Fitting a nanobody to a methyltransferase DNA-binding domain

This site poses a problem of mixed chemistry. Its helices and loops put nonpolar side chains among arginines, prolines and glycines, and a binder has to bury greasy surface without stranding the polar groups it shields from water. The target is the DNA-binding domain of a bacterial methylated-DNA-[protein]-cysteine S-methyltransferase, and the binder is a nanobody.

Target sequence: MNFYERVYELVRRIPAGKCASYGQLALMLGNPRASRAVGYAMRACRTPGVPCHRVVRADGSTTPAFGPGVQRAMLEAEGVPFTADGRVELGGCRWDGA

Starting nanobody: QVQLVESGGGLVQAGGSLRLSCAASGYTFSIKGVGWFRQAPGKEREGVAAMLFRKGLTLYADSVKGRFTISRDKGKNTVYLQMDSLKPEDTATYYCAAMTSLYSGGPFDQWGQGTQVTVSS

Co-folded model of the target and the binder:
């Protein structure tokens, strides 16, 4: 299984209401320096069933690639908490890897 | 397959208004939402407005809030972008995009060809 496919299989495991950071996924894949490569894999994803919106930056910020506020709206619909400044409150929703 | 066609672009003086249309055809039942994006020469494409159909949710970039309004004609498979109080900084090619899948490199997987909006001072 190539690196991109490993990223997609890992992201598929993130349940609704939980989030992971790009760096967290890189660490789980055995290369903690690969967070940018994880980001590239996510942007290239064409695989059905990969919940890309559940992946955020380490500071909880969402990506503009989803359009204005769309990633936040999708996450809030799943019960993900946000801080007053518009970041995901990762302390309340970080995926534990299980 | 979904096909999207933008219309309504043109030249307008600052402070003026334009209404863009995004007409959808094909498997339009698969559309979960529509977004408007814009790209000026030498700049990255940016999202300006979006509508998620299931909840009727509308979303706007801060730079256009209060000036742009996204709306939908339920019967015509058409989404509009009303652009008021236009500024020279709004000059760009405007694209509509449809969300037919929650996966892949972003939620918007079907794109129109774009329409030019030019705001003169």
């Amino acid at each position: 299984m190539n690196f991109y496919e490993r990223v997609y299989e890992l992201v598929r495991r993130i349940p609704a209401g939980k989030c992971a950071s790009y760096g967290q996924l890189a660490l789980m894949l055995g290369n903690p320096r690969a967070s940018r490569a994880v980001g590239y894999a996510m942007r290239a994803c064409r695989t059905p069933g990969v919940p890309c919106h559940r992946v955020v930056r380490a500071d909880g910020s969402t990506t503009p690639a989803f359009g204005p506020g769309v990633q936040r709206a999708m996450l809030e619909a799943e019960g993900v908490p946000f801080t007053a400044d518009g970041r995901v409150e990762l302390g309340g929703c970080r995926w534990d890897g299980a | 397959q979904v096909q999207l066609v933008e219309s309504g672009g043109g030249l307008v003086q600052a402070g003026g208004s334009l209404r863009l249309s995004c007409a959808a055809s094909g498997y339009t039942f698969s559309i979960k939402g529509v977004g408007w994006f814009r790209q000026a020469p030498g700049k990255e494409r940016e999202g300006v407005a979006a509508m998620l159909f299931r909840k009727g949710l509308t979303l706007y970039a801060d730079s256009v809030k209060g000036r742009f309004t996204i709306s939908r004609d339920k019967g015509k498979n058409t989404v509009y972008l009303q652009m008021d109080s236009l500024k020279p900084e709004d000059t760009a090619t405007y694209y509509c995009a449809a969300m037919t899948s929650l996966y892949s490199g972003g939620p918007f997987d079907q794109w129109g060809q774009g329409t030019q909006v030019t705001v003169s001072s």

All structures and effects on binding here are computed, and none has been tested experimentally. Numbering runs sequentially along each chain and follows no antibody scheme. Every swap is in the nanobody.

At the outset, the nanobody's framework F37 rests on target G67 and its CDR2 L59 on target V70. In CDR3, Y103 lies against target G49 and P107 against target F66.

When K55R+L102Q is modeled, the complex is stabilized, and this candidate becomes the running best. In CDR2, K55 only grazes target A77, whereas R55 hydrogen-bonds to the backbone of target A73, a job suited to arginine's long reach and flat donor group. In CDR3, L102 brushes target V50 and M74, and Q102 makes no lasting contact. The new bond is a plausible source of the gain, but neither swap is tested alone.

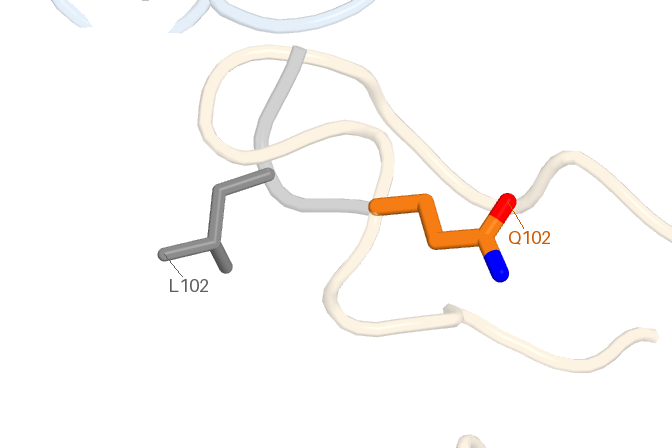
L102Q with the old binder laid onto the new pose, the old side chain gray and the new one orange; target residues, blue in these close-ups, are too distant to be drawn. Each close-up shows one of several predicted models, with close polar atoms joined by dashes; the discussion ignores those that don't recur across predictions.

In silico, the Y103G+P107V candidate's affinity improves over the running best, and both swaps are carried forward. Y103 by now only skims target G49, and glycine stays in light contact with P48 and G49, so the ring seems dispensable. P107 has slight contact with target C45 and F66, while V107 settles against C52, a good nonpolar partner. Nanobody A50 also gains contact with target P68 as L59 leaves G69. Both swaps loosen the CDR3 backbone, which may help it fit.

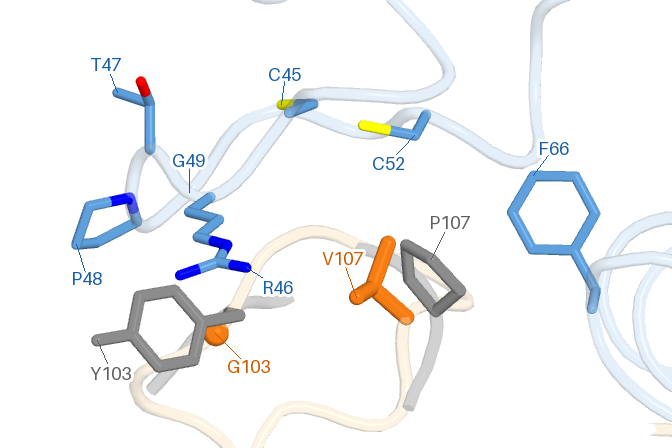
P107V and Y103G beside target C45, the R46 to G49 stretch, C52 and F66.

Now, when it comes to R55E+L57E, predicted binding gets far worse, and the model cannot place the nanobody reliably. R55 had been bonding to the backbone of target A73 and lying on A77, with L57 just reaching A73. Glutamate cannot donate that hydrogen bond, and the added negative charges probably sit badly beside these alanines.

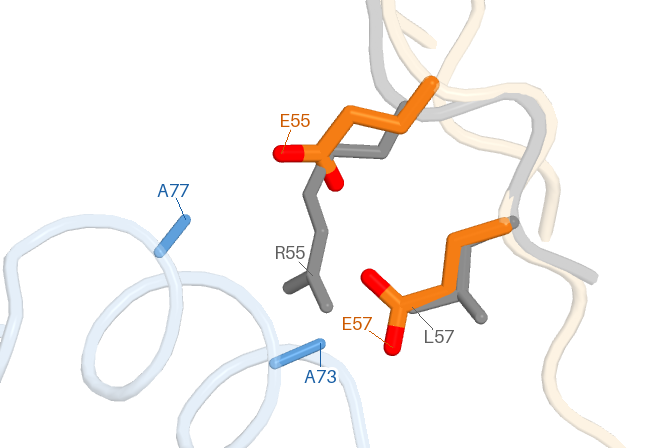
R55E and L57E laid onto the earlier pose, near target A73 and A77.

Here L59W+S104W sharply lowers predicted binding, again with no trustworthy pose. L59 had rested on target V70, and S104 had touched V50 while bonding to the backbone of T47. Tryptophan may simply be too large for one or both places.

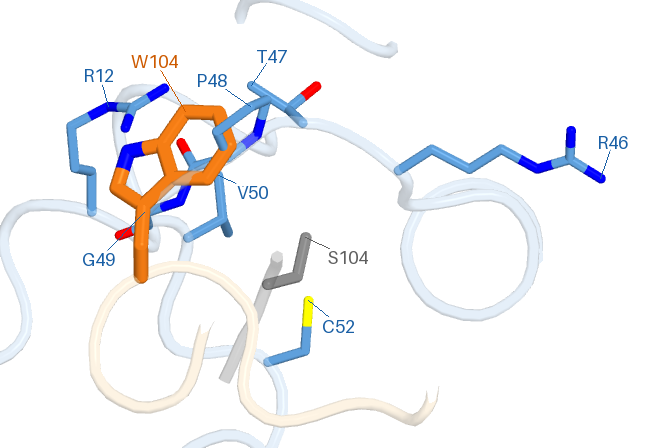
S104W laid onto the earlier pose, with target R12, the R46 to V50 stretch and C52.

Applied to the running best, S104G+G105L strongly favors binding in the model and becomes the new running best. Position 104 trades serine's contacts with target T47 and V50 for a main-chain hydrogen bond to C45. G105 had bonded to the backbone of target V50, C52 and H53; L105 keeps the V50 and H53 bonds and lays its side chain across G49, V50, P51 and H53. Nanobody D109 gains a backbone hydrogen bond with target R46, although R55 slips off A77. My reading is that glycine lets the loop bend close while leucine adds buried nonpolar surface.

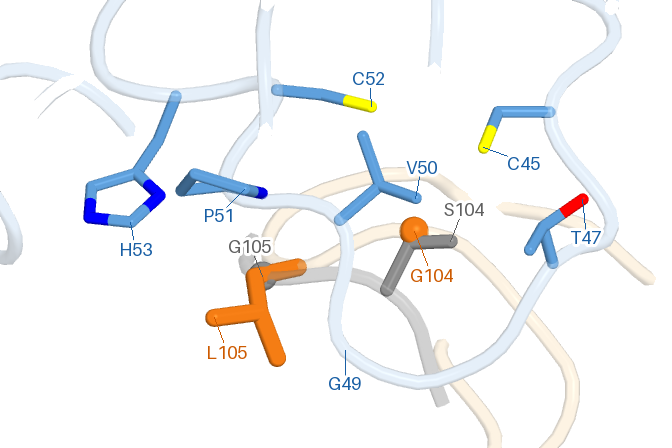
G105L and S104G with target C45, T47 and the G49 to H53 stretch.

Modeling L52F+V107A greatly destabilizes the complex and leaves its geometry uncertain. In CDR2, L52 had only a glancing contact with target V70, while V107 sat against target C52. Alanine probably underfills the latter spot, and phenylalanine may crowd the former.

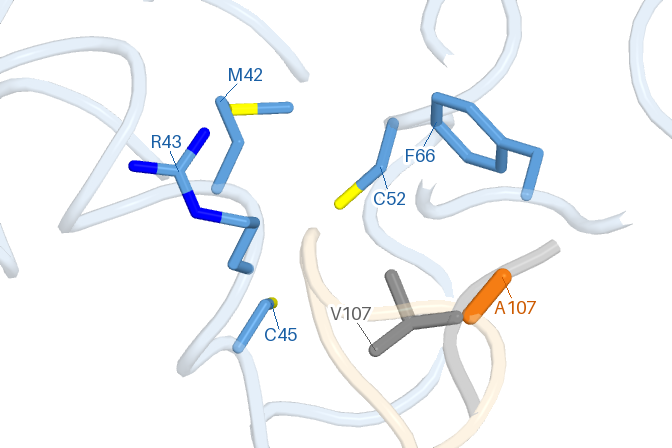
V107A laid onto the earlier pose, among target M42, R43, C45, C52 and F66.

The computed affinity of L105G+V107R falls far below the running best. Without its leucine, position 105 retains only a main-chain bond to target V50. R107 leaves target C52 to bond with the backbone of M42 and lie against R43 and F66. The nanobody's G104 and D109 also lose their bonds to target C45 and R46. Arginine finds new partners, but apparently they do not make up for what the loop gives away.

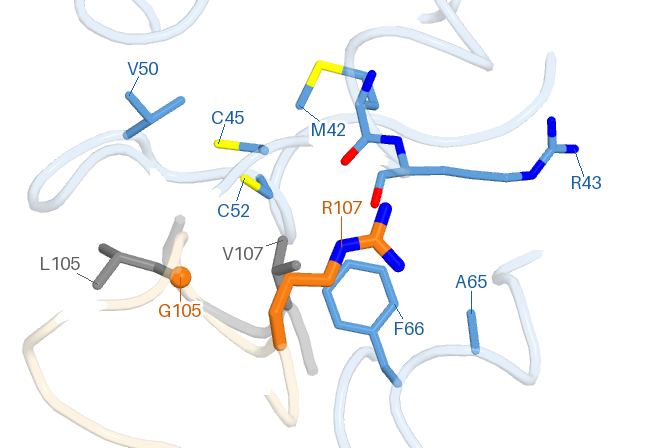
L105G and V107R with target M42, R43, C45, V50, C52, A65 and F66.

With L52I+Q102L, predicted binding gets much worse. I52 actually sits more firmly on target V70 than leucine does. In the running best, however, Q102 has come to share a main-chain hydrogen bond with target T47, and L102 merely brushes R46, T47 and P48. Leucine has the same backbone atoms, so any side-chain effect on that bond is presumably indirect, through the loop's position.

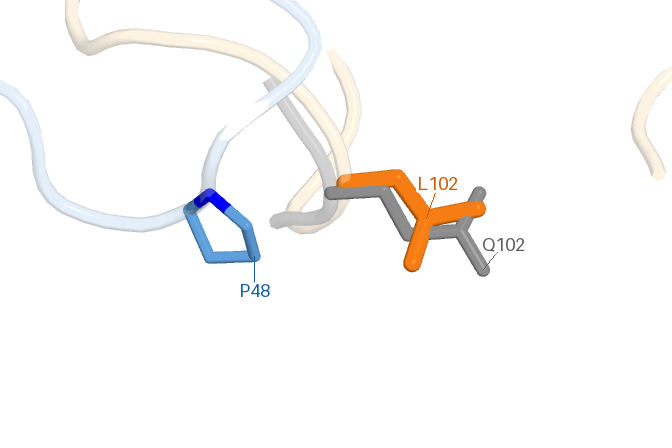
Q102L next to target P48.

Here G103Y+L105G lowers computed binding steeply. G103 had lain lightly along target C45 to G49, whereas tyrosine only just reaches G49. G105 loses leucine's packing and keeps only the main-chain bond to target H53. Nanobody L59 regains target G69, but the bonds from G104 and D109 disappear. G104 is still present, so that glycine by itself is evidently not enough to hold the loop in place.

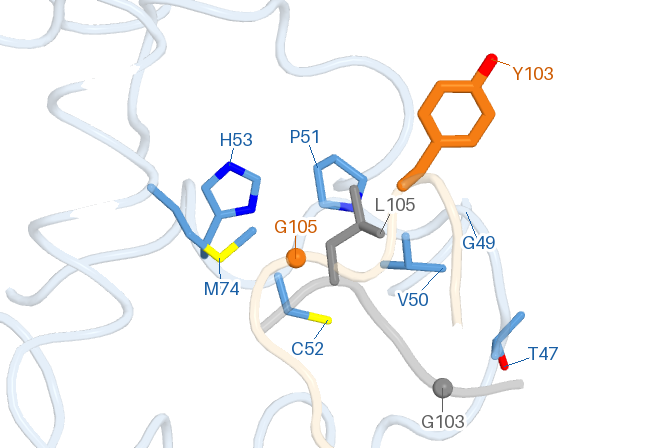
L105G and G103Y with target T47, the G49 to H53 stretch and M74.

Applied to the running best, L105I+G106A heavily disfavors binding in the prediction. I105 abandons leucine's patch and backbone bonds and lands on target A65. Position 106 shifts from grazing target F66 and M74 to grazing C45 and R46, while nanobody A50 loses target P68 and G104 loses its bond to C45. Isoleucine branches nearer the backbone and alanine bends less freely than glycine, and either could explain the rearrangement.

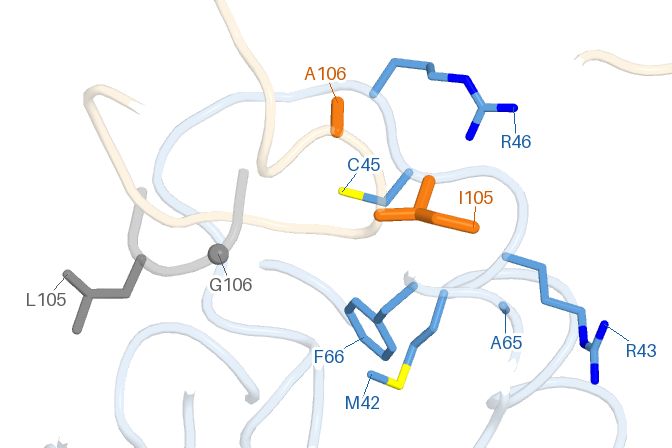
L105I and G106A, the old binder laid onto the new pose, with target M42, R43, C45, R46, A65 and F66.

When Q102M+G103I is modeled, the complex is greatly destabilized. M102 holds no persistent contact, so the bond to target T47 is gone. I103 finds target P51 and nanobody M99 finds M74, but the contacts of A50 with target P68, R55 with A73 and G104 with C45 are lost. Changes reaching into CDR2 suggest that the whole nanobody has shifted.

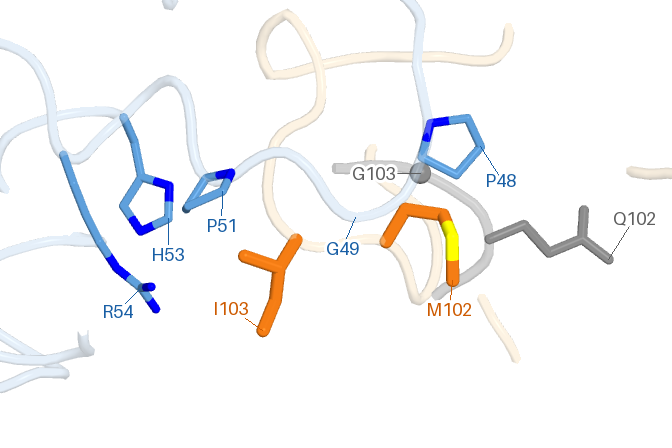
G103I and Q102M, the old binder laid onto the new pose, with target P48, G49, P51, H53 and R54.

In silico, affinity declines with L57D+F108M, plainly but not drastically. D57 grazes target A73 just as leucine does. F108 had rested on target F66, ring against ring, and the more flexible methionine only brushes F66 and R46. Nanobody L59 picks up target A73, but A50 leaves P68, R55 loses its bond to A73, and L105 loses its bond to H53. The missing aromatic contact is a likely contributor, though the new charge could matter too.

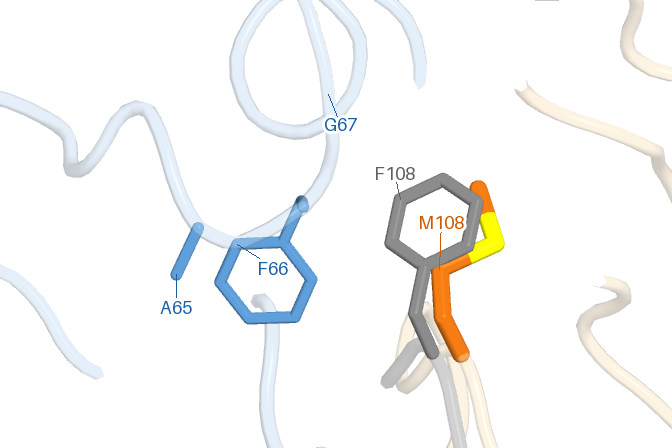
F108M beside target A65, F66 and G67.

As for S101I+L105F, predicted binding gets far worse, and no dependable pose emerges. S101 had only skimmed target P48, whereas L105 supplied both packing and backbone bonds along target G49 to H53. A rigid ring may not fit where leucine does, though the bulkier residue at 101 could share the blame.

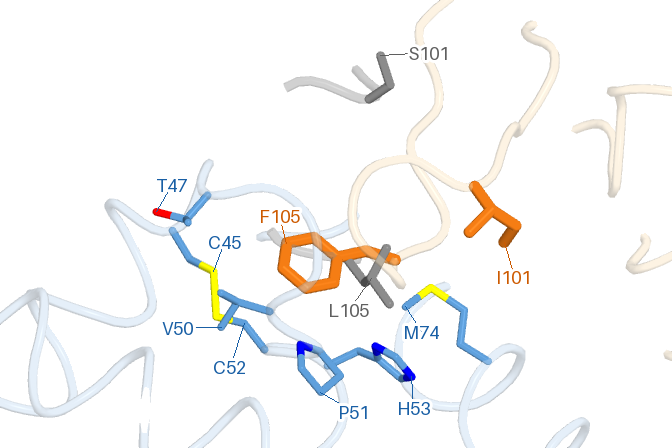
L105F and S101I with target C45, T47, the V50 to H53 stretch and M74.

Here Q102V+F108L greatly lowers modeled binding, leaving the docking unresolved. The swaps replace the residue bonded to target T47 and the ring lying on target F66. I suspect that valine hampers the loop's conformation, that leucine is a poor stand-in for the ring, or both.

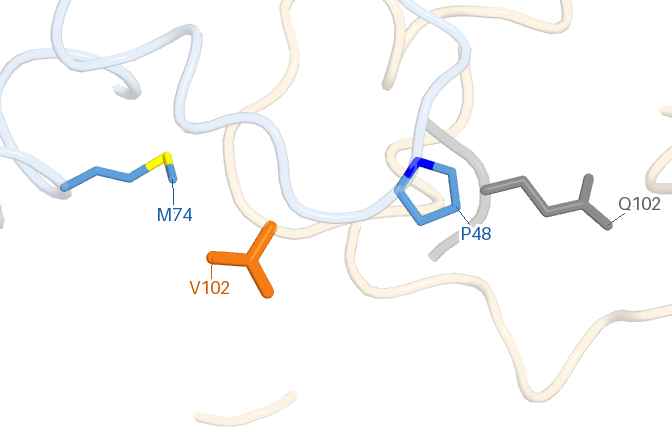
Q102V laid onto the earlier pose, near target P48 and M74.

Applied to the running best, L57I+L59I is predicted to disfavor binding strongly. I57 still only grazes target A73, while I59 spreads from V70 onto P68, G69 and A73, and nanobody F108 gains target V70. Against that, R55 and G104 lose their bonds to target A73 and C45. The broader packing may come at the price of those bonds, but the contacts hardly explain so large a drop.

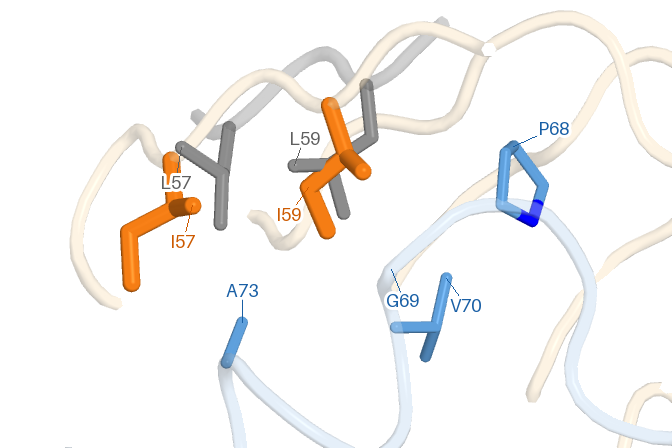
L59I and L57I with target P68, G69, V70 and A73.

Modeling S101Y+G103D severely destabilizes the complex and yields no convincing arrangement. S101 and G103 had both been small residues lying lightly against the target loop around P48. A ring and a carboxylate probably make that close approach harder.

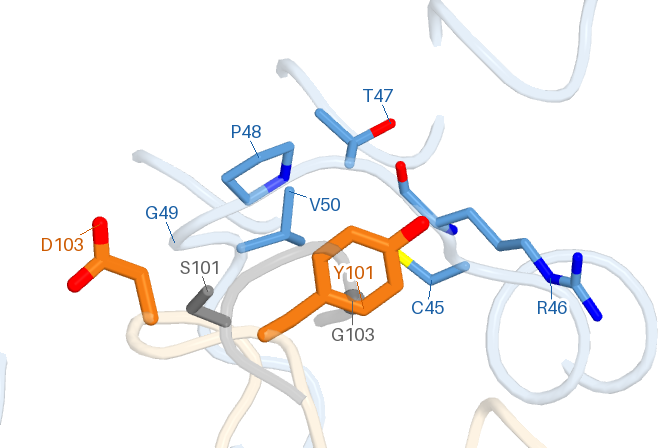
G103D and S101Y laid onto the earlier pose, along target C45 to V50.

The computed affinity of G103H+V107Y drops far below the running best, and its pose cannot be trusted. Histidine replaces the glycine that runs along target C45 to G49, and tyrosine replaces the compact valine on target C52. Crowding is a reasonable guess at either position.

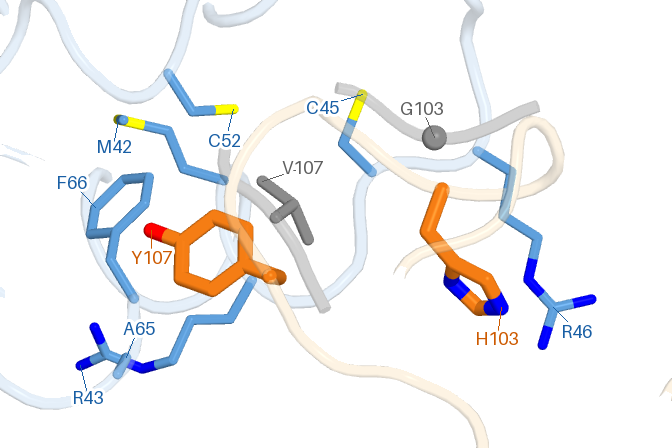
V107Y and G103H with target M42, R43, C45, R46, C52, A65 and F66.

When it comes to Q102F+Q110Y, predicted binding gets much worse, with no reliable placement. Q102 had made its backbone bond to target T47, and Q110, also in CDR3, had lightly touched R46. The result fits a distaste for hydrophobic residues at 102, although Q110Y cannot be excluded as the cause.

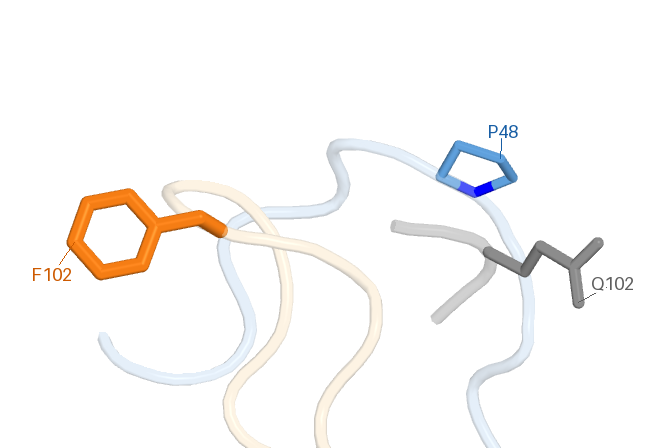
Q102F laid onto the earlier pose, next to target P48.

The best design overall is therefore the one completed by S104G+G105L, carrying K55R+L102Q+Y103G+S104G+G105L+P107V. It is predicted to bind far better than the starting nanobody, and its interface is modeled with confidence.

Final nanobody: QVQLVESGGGLVQAGGSLRLSCAASGYTFSIKGVGWFRQAPGKEREGVAAMLFRRGLTLYADSVKGRFTISRDKGKNTVYLQMDSLKPEDTATYYCAAMTSQGGLGVFDQWGQGTQVTVSS

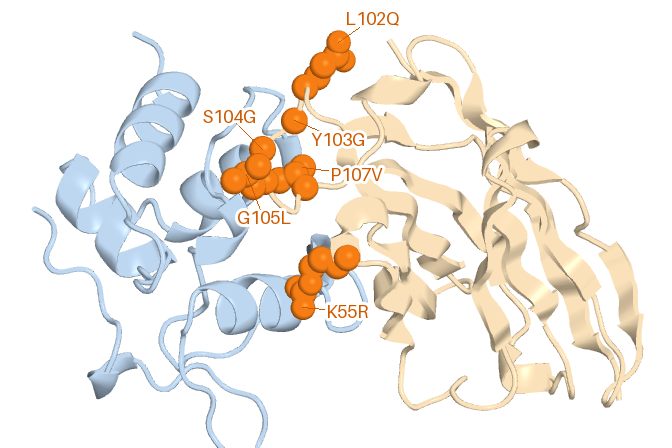
The whole final complex, target pale blue and nanobody pale orange, with side chains that differ from the start as orange spheres.

What the predictions favor is a CDR3 that lies backbone to backbone with the target's C45 to H53 stretch. Nanobody Q102 bonds to target T47, G104 to C45 and D109 to R46. L105 bonds to target V50 and H53 while covering G49, V50, P51 and H53. The preferred side chains are polar glutamine at 102, glycine at 103 and 104, leucine at 105, compact valine at 107 for target C52, and phenylalanine at 108 for target F66. On the other flank, nanobody F37, A50 and L59 provide nonpolar cover for target G67, P68 and V70, and R55 donates a hydrogen bond to the backbone of A73.

The models argue against hydrophobic residues at 102, added bulk at 101, 103 and 104, replacing L105, V107 or F108, and acidic residues at 55 and 57. Because the swaps all come in pairs, these preferences are inferences about single positions. Extra packing is also a poor guide, since candidates that gain it while losing hydrogen bonds to the target's backbone are predicted to bind worse.